# Substitutions in a minibinder against a Eubacteriales ASCH domain-containing protein

Target, an ASCH domain-containing protein from Eubacteriales: MSPILFNTEMVQAILDGRKTVTRRVVKPQPDGRPVPMTKDSCWPGYFAIQGTEEVVQLPYQPGDILWVRETWSRVETGQYLYRADNENPLSFLGWRPSIHMPREAARIFLRVTSVRVERLQWITPQQIDAEGCCEYAYNAKTGRLAPSGPSWFKIMWDKTVKPADWSVYGWDANPWVWVIEFERCKRSENWK

Starting binder: QEWIPFAQVTQPEYAKGFSPRRQRILRRAAALKRRLRRERREGESDEALRERVLRELNRFLDSQ

Predicted complex (target, then binder):
């Protein structure tokens, strides 16, 4: 059972039922189109790079169960807290990074239903909705909210990429990405 | 910039550009959004919910 990291906004989108897909950059970026090696059982979980001798390994496979690592804390009584549930972010300062969250603290579990590789900019409006990105934008001049459009996915994507890496992994670089579809599943079904 | 993703409006890198009063209003609006999302009406589609939540949030913001 592999971990998967989501920031607080994306965890909230999963809990709201809005987010059913996530895109992760292929690292390193291949020099050609990745294609599945599904007809060769000797290479399960690999994609071949067209025009080269290279392959890339899938980060997850359909049927995998993932446990979500999120921004978290543990109070003196031993109870776990999650930033995604905290409606007043200034009321508590003890948040720990998601990368340090132990498996025992995990409360969200995902079953991978599909994995494919695409160019980032092939994303459609329907797929942007399934990414669970921001539903609303705030206008600082008017003080009002409006519905977000497809252009907000670009903004949210670039925010997750360090500025130094924008030329390789930013929206405008149009990188190859893993497109990982998933559904929530209940913990008791998958652990003994 | 005039437009900010609402999900990030309370994060420090954006919030520091607002007055303390505006920051409090936006924190309350974010909390209101989460409460309204938990109150989905029977048979309400995702789209209808998004539209209703938007209306209620703007009603709150206009009242401030």
């Amino acid at each position: 059972m592999s971990p998967i990291l989501f920031n607080t906004e994306m965890v909230q989108a999963i809990l709201d039922g809005r987010k059913t897909v996530t895109r992760r950059v292929v690292k390193p970026q291949p020099d050609g189109r990745p294609v599945p090696m599904t007809k060769d059982s000797c290479w399960p979980g690999y994609f071949a790079i067209q025009g080269t001798e290279e392959v890339v390994q899938l980060p997850y496979q359909p049927g995998d169960i993932l446990w979500v690592r999120e921004t978290w804390s543990r109070v003196e009584t031993g109870q776990y807290l999650y930033r995604a549930d905290n409606e007043n972010p200034l009321s508590f300062l003890g948040w720990r990074p998601s990368i340090h969250m132990p498996r025992e603290a995990a409360r969200i579990f995902l079953r991978v239903t599909s994995v494919r590789v695409e160019r980032l900019q092939w994303i459609t409006p329907q797929q942007i909705d399934a990414e669970g990105c921001c539903e609303y934008a705030y206008n600082a001049k008017t003080g009002r909210l409006a519905p977000s459009g497809p252009s907000w996915f670009k903004i949210m994507w670039d925010k997750t990429v360090k500025p130094a890496d924008w030329s390789v992994y930013g929206w405008d670089a149009n990188p190859w990405v893993w497109v990982i579809e998933f559904e929530r599943c209940k913990r008791s079904e998958n652990w003994k | 910039q005039e437009w900010i993703p609402f999900a990030q409006v309370t994060q420090p890198e954006y919030a520091k550009g607002f007055s303390p009063r505006r920051q409090r209003i936006l924190r309350r609006a974010a909390a209101l959004k989460r409460r309204l999302r938990r109150e989905r009406r029977e048979g309400e589609s995702d789209e209808a919910l998004r539209e209703r939540v938007l209306r209620e949030l703007n009603r709150f913001l206009d009242s401030q």

All structures and binding effects described here are computed predictions, not measurements.

## P to A at position 5, E to T at position 13

Problem: How do these substitutions in the binder's strand and first helix fare?

Solution: They are predicted to be neutral, so the starting design remains the running best. A5 still packs against target W152 but loses M156, and T13 gives up a salt bridge to target K159. Neither lost contact appears essential.

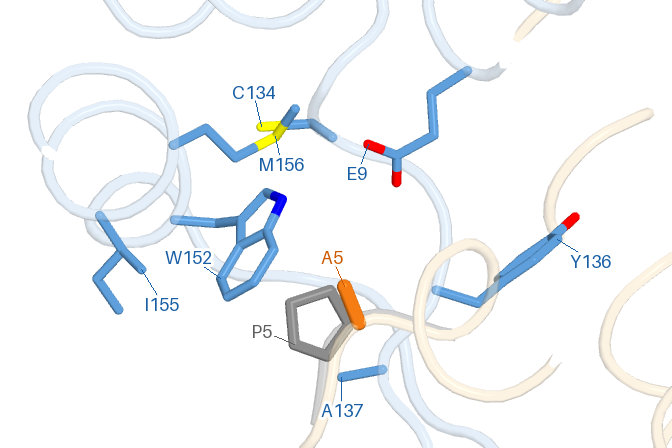
P to A at position 5 near target W152 and M156, with the old side chain gray, the new one orange and target residues blue. Dashes in these pictures mark polar contacts in a single prediction; the text counts only contacts that most of the models share.

## R to Y at position 37

Problem: What does an aromatic ring do here in the second helix?

Solution: Predicted affinity rises, and this mutant becomes the running best. R37 formed salt bridges with target D16 and E135 but lay against the positive R18. Y37 still packs on target R18 and hydrogen-bonds to Y136, while binder R38 takes over pairing with target D16. Relief of charge repulsion is a plausible explanation.

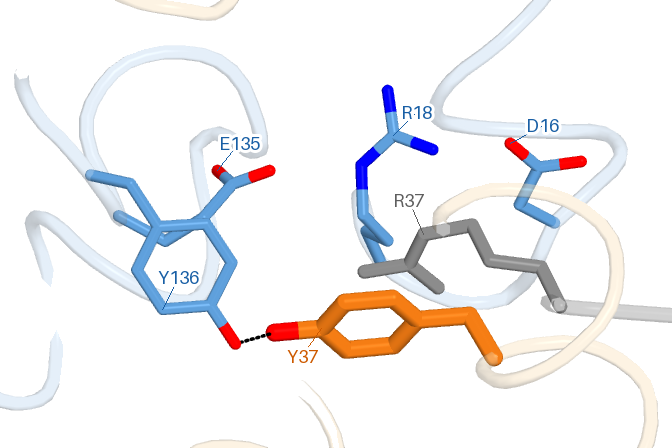
R to Y at position 37, with target D16, R18, E135 and Y136.

## A to P at position 7, K to R at position 33, Y to R at position 37

Problem: How does a loop proline combine with two arginines in the second helix?

Solution: The mutant comes out behind in the prediction and is dropped. P7 loses packing on target E9 and C133. Both arginines pair with target E135 but sit near R18, and the hydrogen bond from position 37 to target Y136 disappears. Renewed repulsion may contribute, though no substitution is isolated.

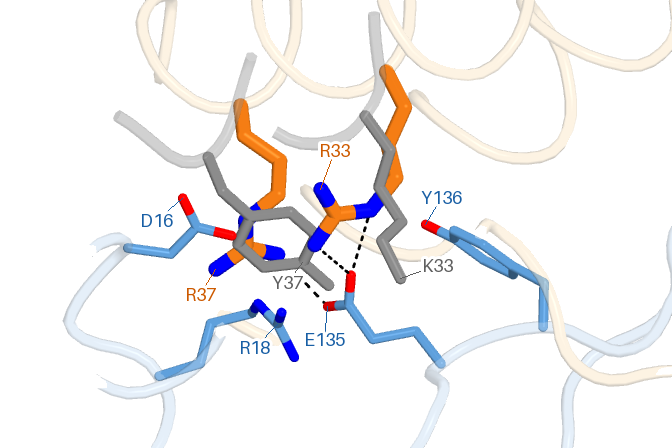
K to R at position 33 and Y to R at position 37, with target R18, E135 and Y136.

## W to Y at position 3, R to K at position 34

Problem: What follows from conservative substitutions in the strand and second helix?

Solution: The pair is expected to hurt and is not kept. Y3 gains a hydrogen bond to target N139 but stops packing on Y138 and A146. R34 packed on target Q12, paired with D16 and hydrogen-bonded to the A84 backbone, whereas K34 only grazes this area. Either loss could matter.

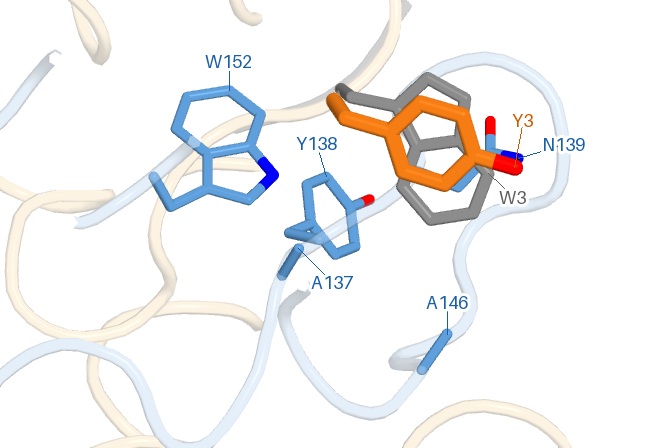
W to Y at position 3, with target Y138, N139, A146 and W152.

## P to L at position 5, L to K at position 54, L to A at position 61

Problem: What happens when the strand gains a leucine and the third helix loses two?

Solution: The mutant is far less likely to bind, by the model, and is discarded. It cannot be placed reliably on the target, so its contacts are unknown. Previously P5 packed on target W152 and M156, L54 on target Y136 and L145 through P147, and L61 on target L145. Disrupted hydrophobic packing is a reasonable guess.

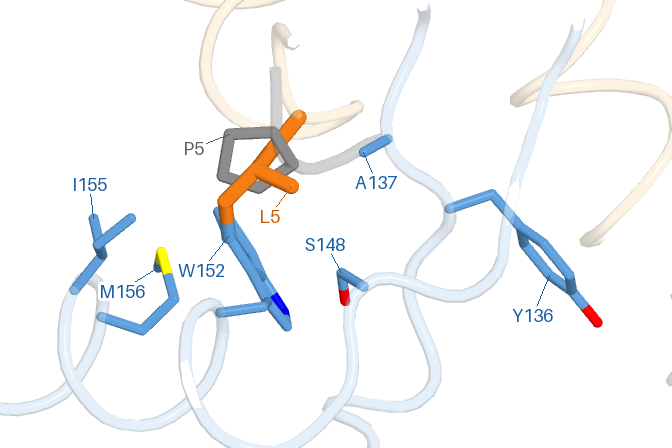
P to L at position 5, with target W152, I155 and M156.

## Y to K at position 37, N to F at position 58

Problem: How do a second-helix lysine and a third-helix phenylalanine compare with the running best?

Solution: Predicted affinity falls sharply, and neither is retained. K37 pairs with target E135 but abandons R18 and Y136. F58 merely brushes target L145, whose backbone hydrogen-bonded to N58. A phenylalanine side chain cannot replace that bond, although its share of the decline is unknown.

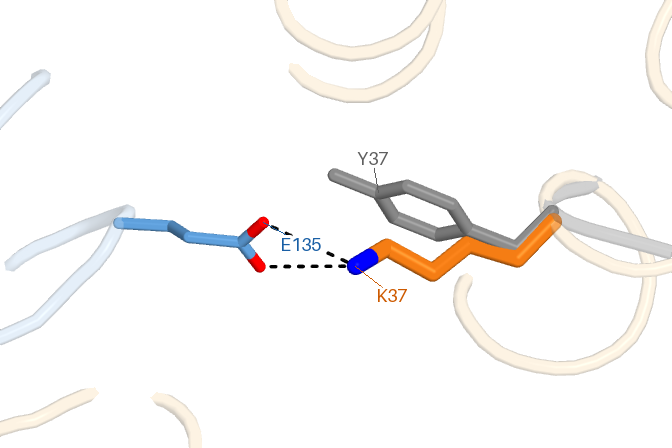
Y to K at position 37 near target E135, with the old binder laid onto the new pose.

## L to Y at position 26

Problem: Does a larger side chain here in the second helix change anything?

Solution: The prediction is about level, so L26 stays. Y26 keeps the packing on target Y138 and adds a hydrogen bond to it. However, binder F18 loses contact with target Y138 and A140, and binder E13 with target K159, perhaps cancelling the gain.

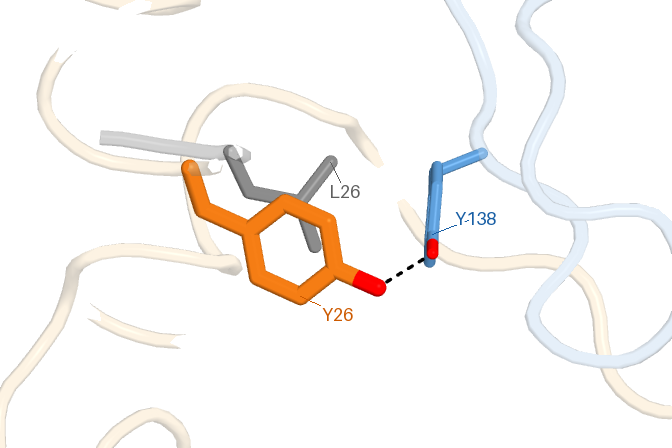
L to Y at position 26, beside target Y138.

## Q to L at position 8, A to K at position 30

Problem: What do a loop leucine and a second-helix lysine do together?

Solution: They are predicted to be beneficial, and both enter the running best. L8 keeps packing on target M156 and exchanges a hydrogen bond to K159 for packing against it. Where A30 had no stable contact, K30 reaches target E9 to form a salt bridge. Either substitution, or both, could be responsible.

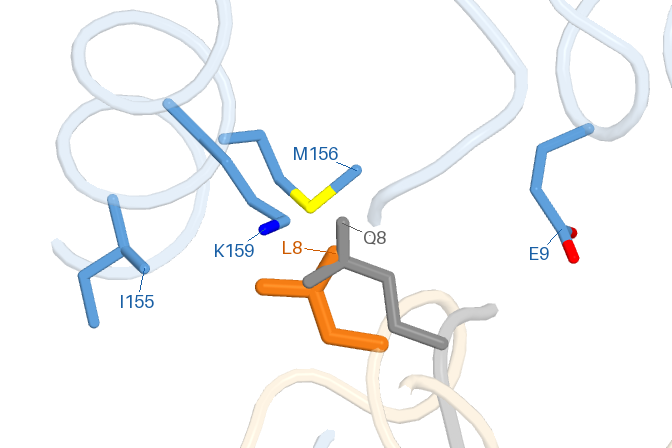
Q to L at position 8, with target E9, M156 and K159.

## L to A at position 8, R to Q at position 34

Problem: How do shorter side chains fare at these loop and helix positions?

Solution: The pair is predicted to be deleterious, leaving the running best unchanged. A8 still touches target M156 and K159. Q34 retains target Q12 but loses the D16 salt bridge and the bond to the A84 backbone. The contacts point toward position 34 without isolating it.

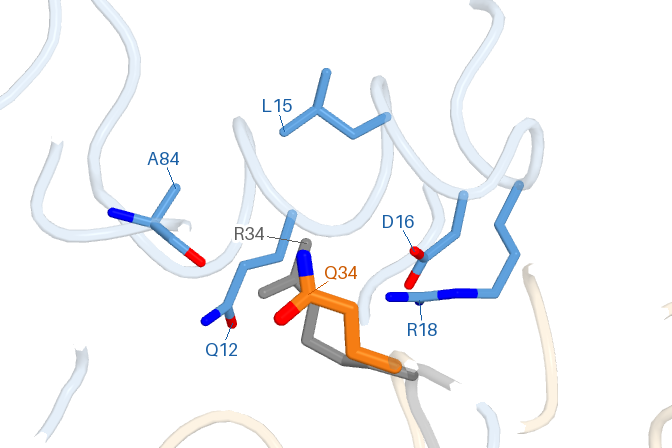
R to Q at position 34, with target Q12, D16 and A84.

## L to F at position 8, Q to H at position 11, R to K at position 50

Problem: What comes of two rings in the loop and a lysine in the third helix?

Solution: This mutant comes out ahead in the prediction and is the new running best. F8 keeps target M156 and trades K159 for E9 and C133. H11, like Q11, makes only glancing contact. K50 preserves the salt bridge to target D129 and adds packing on E135 and Y136. Meanwhile binder Y14 hydrogen-bonds to target K159, and binder K30 leaves target E9 and bonds to Q12. Broader packing may explain the gain, but the credit cannot be divided.

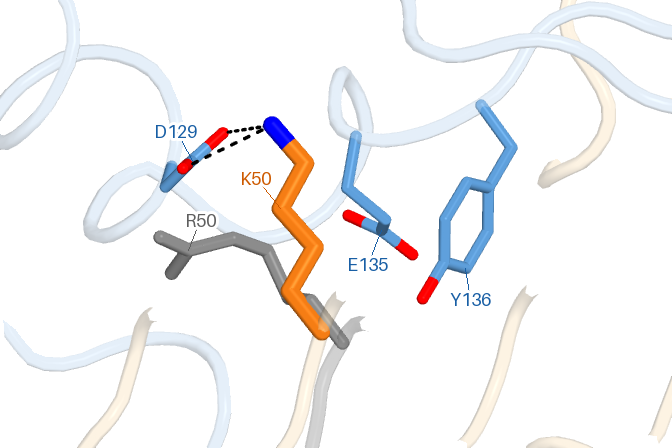
R to K at position 50, with target D129, E135 and Y136.

## F to L at position 6

Problem: What is the effect of replacing the ring just after the strand?

Solution: Predicted affinity is essentially unchanged, and F6 remains. L6 loses packing on target Y136 but keeps the backbone hydrogen bond to it and the packing on L145, which may be enough.

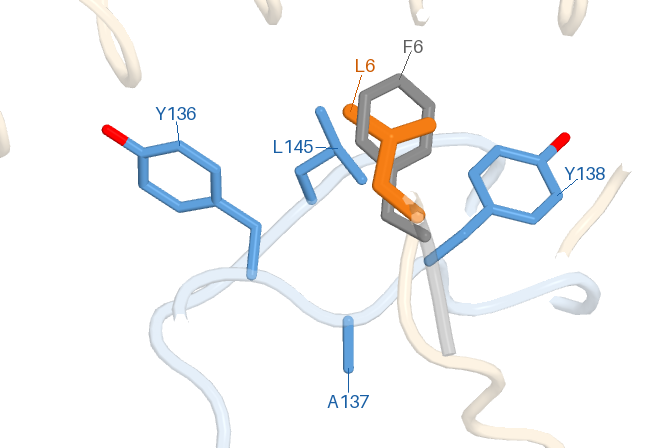
F to L at position 6, with target Y136 and L145.

## K to R at position 30

Problem: Does the choice of positive residue matter at this second-helix position?

Solution: The substitution is predicted to be neutral and is not adopted. Both side chains hydrogen-bond to target Q12 and pair with E87, suggesting that they are interchangeable here.

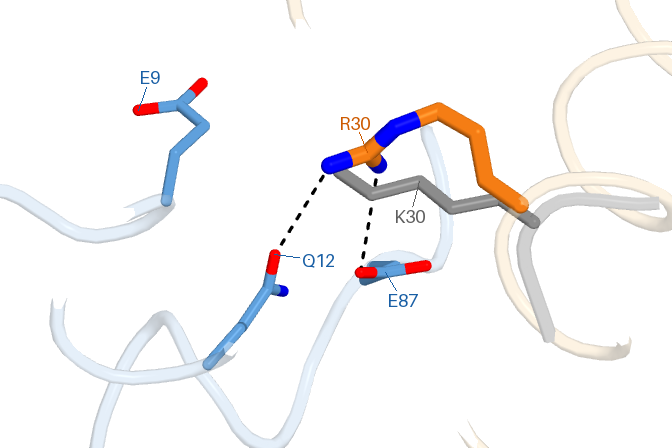
K to R at position 30, with target E9, Q12 and E87.

## L to M at position 57

Problem: How does a more flexible hydrophobic residue fare in the third helix?

Solution: The mutant is about as likely to bind, by the model, so L57 stays. M57 keeps target L145 but loses Y136, while binder T10 gains a hydrogen bond to target E87. The position appears to tolerate some change in shape.

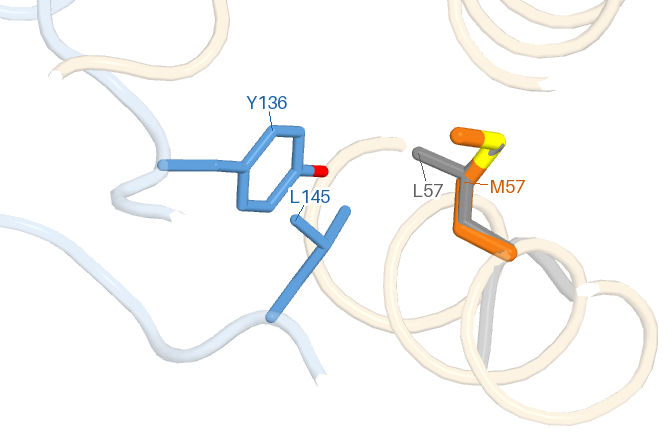
L to M at position 57, with target Y136 and L145.

## R to N at position 22, N to A at position 58, D to S at position 62

Problem: What happens when these polar side chains in the second and third helices shrink?

Solution: The mutant comes out far behind in the prediction and is set aside. N22 loses the hydrogen bond to target Y138, and S62 the salt bridge to target R144. A58 still packs on target L145 but no longer bonds to its backbone. These polar contacts probably matter as a group, though their separate weights are unknown.

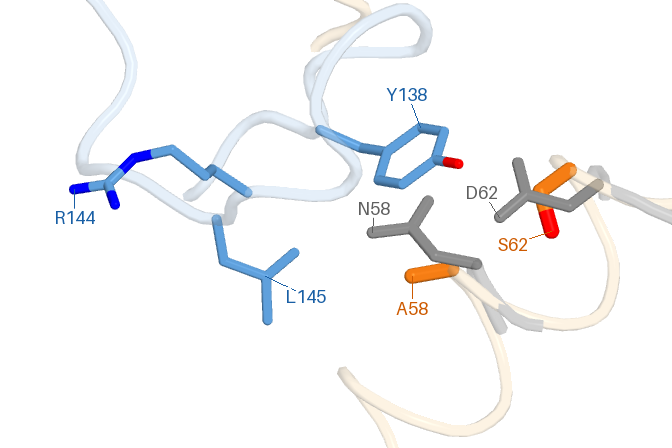
N to A at position 58 and D to S at position 62, with target Y138, R144 and L145.

## R to K at position 34

Problem: What does this second-helix substitution do on its own?

Solution: It is predicted to be strongly deleterious, so R34 stays. K34 only skims target D16 and A84, losing the salt bridge, the backbone hydrogen bond and the packing on Q12. Binder R38 also stops packing on target D16. Since the charge is unchanged, arginine's reach and branched hydrogen-bonding group are probably what count.

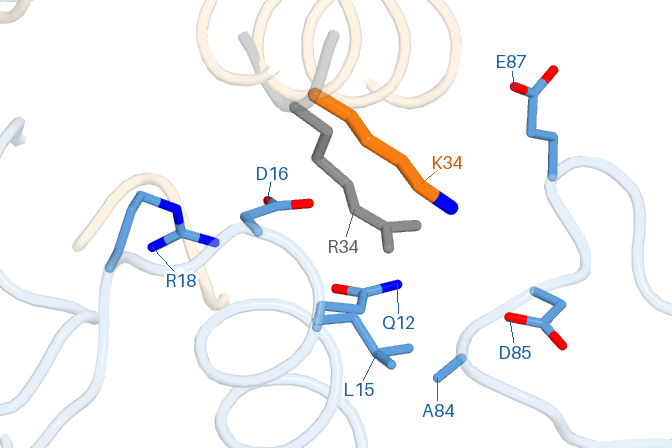
R to K at position 34, with target Q12, D16, R18 and A84.

## Q to E at position 1

Problem: What does an acidic residue do at the binder's N-terminus?

Solution: It is expected to make little difference and is not carried forward. Q1 packs on target K141, whereas E1 finds no lasting partner, so that contact seems dispensable.

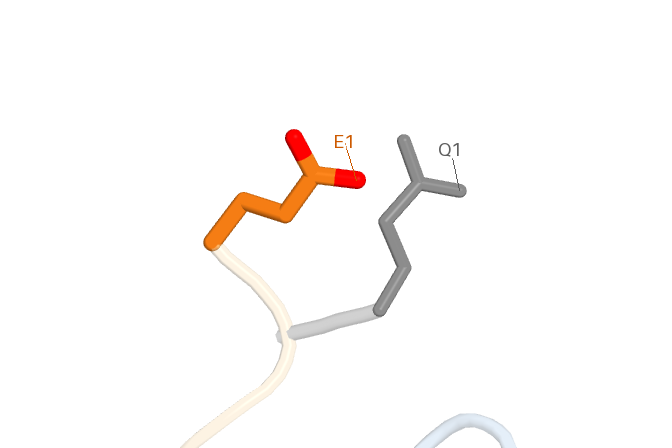
Q to E at position 1, with the old binder laid onto the new pose.

## The final design and what the target wants

The overall best design carries F8, H11, K30, Y37 and K50. It comes out far ahead of the start in the prediction, with a confidently modelled interface.

Final binder: QEWIPFAFVTHPEYAKGFSPRRQRILRRAKALKRRLYRERREGESDEALKERVLRELNRFLDSQ

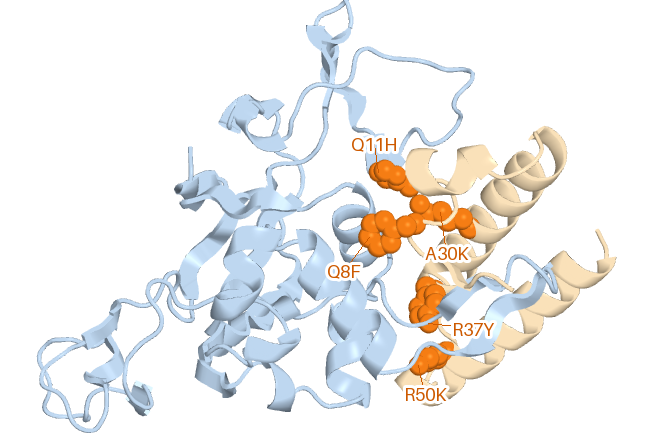
The final complex, with the target pale blue, the binder pale orange and side chains that differ from the start as orange spheres.

The predictions favor a binder whose backbone at positions 2, 4 and 6 pairs with target A140, Y138 and Y136. Hydrophobic binder residues W3, F6, L54, L57 and L61 cover the surface around target Y136, Y138 and L145. Beside them, binder R22 and N58 supply hydrogen bonds and D62 a salt bridge, although support for these three comes only from combined substitutions.

The clearest preferences lie in the second helix: arginine at position 34, reaching target D16 and the A84 backbone, and uncharged tyrosine at position 37, beside target R18. A large hydrophobic residue at position 8 and a positive one at position 30 also accompany predicted gains, as does lysine at position 50.

The predictions argue against replacing binder R34, even with lysine, or putting positive charge at position 37. They also suggest caution about stripping the third helix of its interface leucines or polar contacts. Positions 1, 6, 26, 30 and 57 each tolerate the single substitution tried there.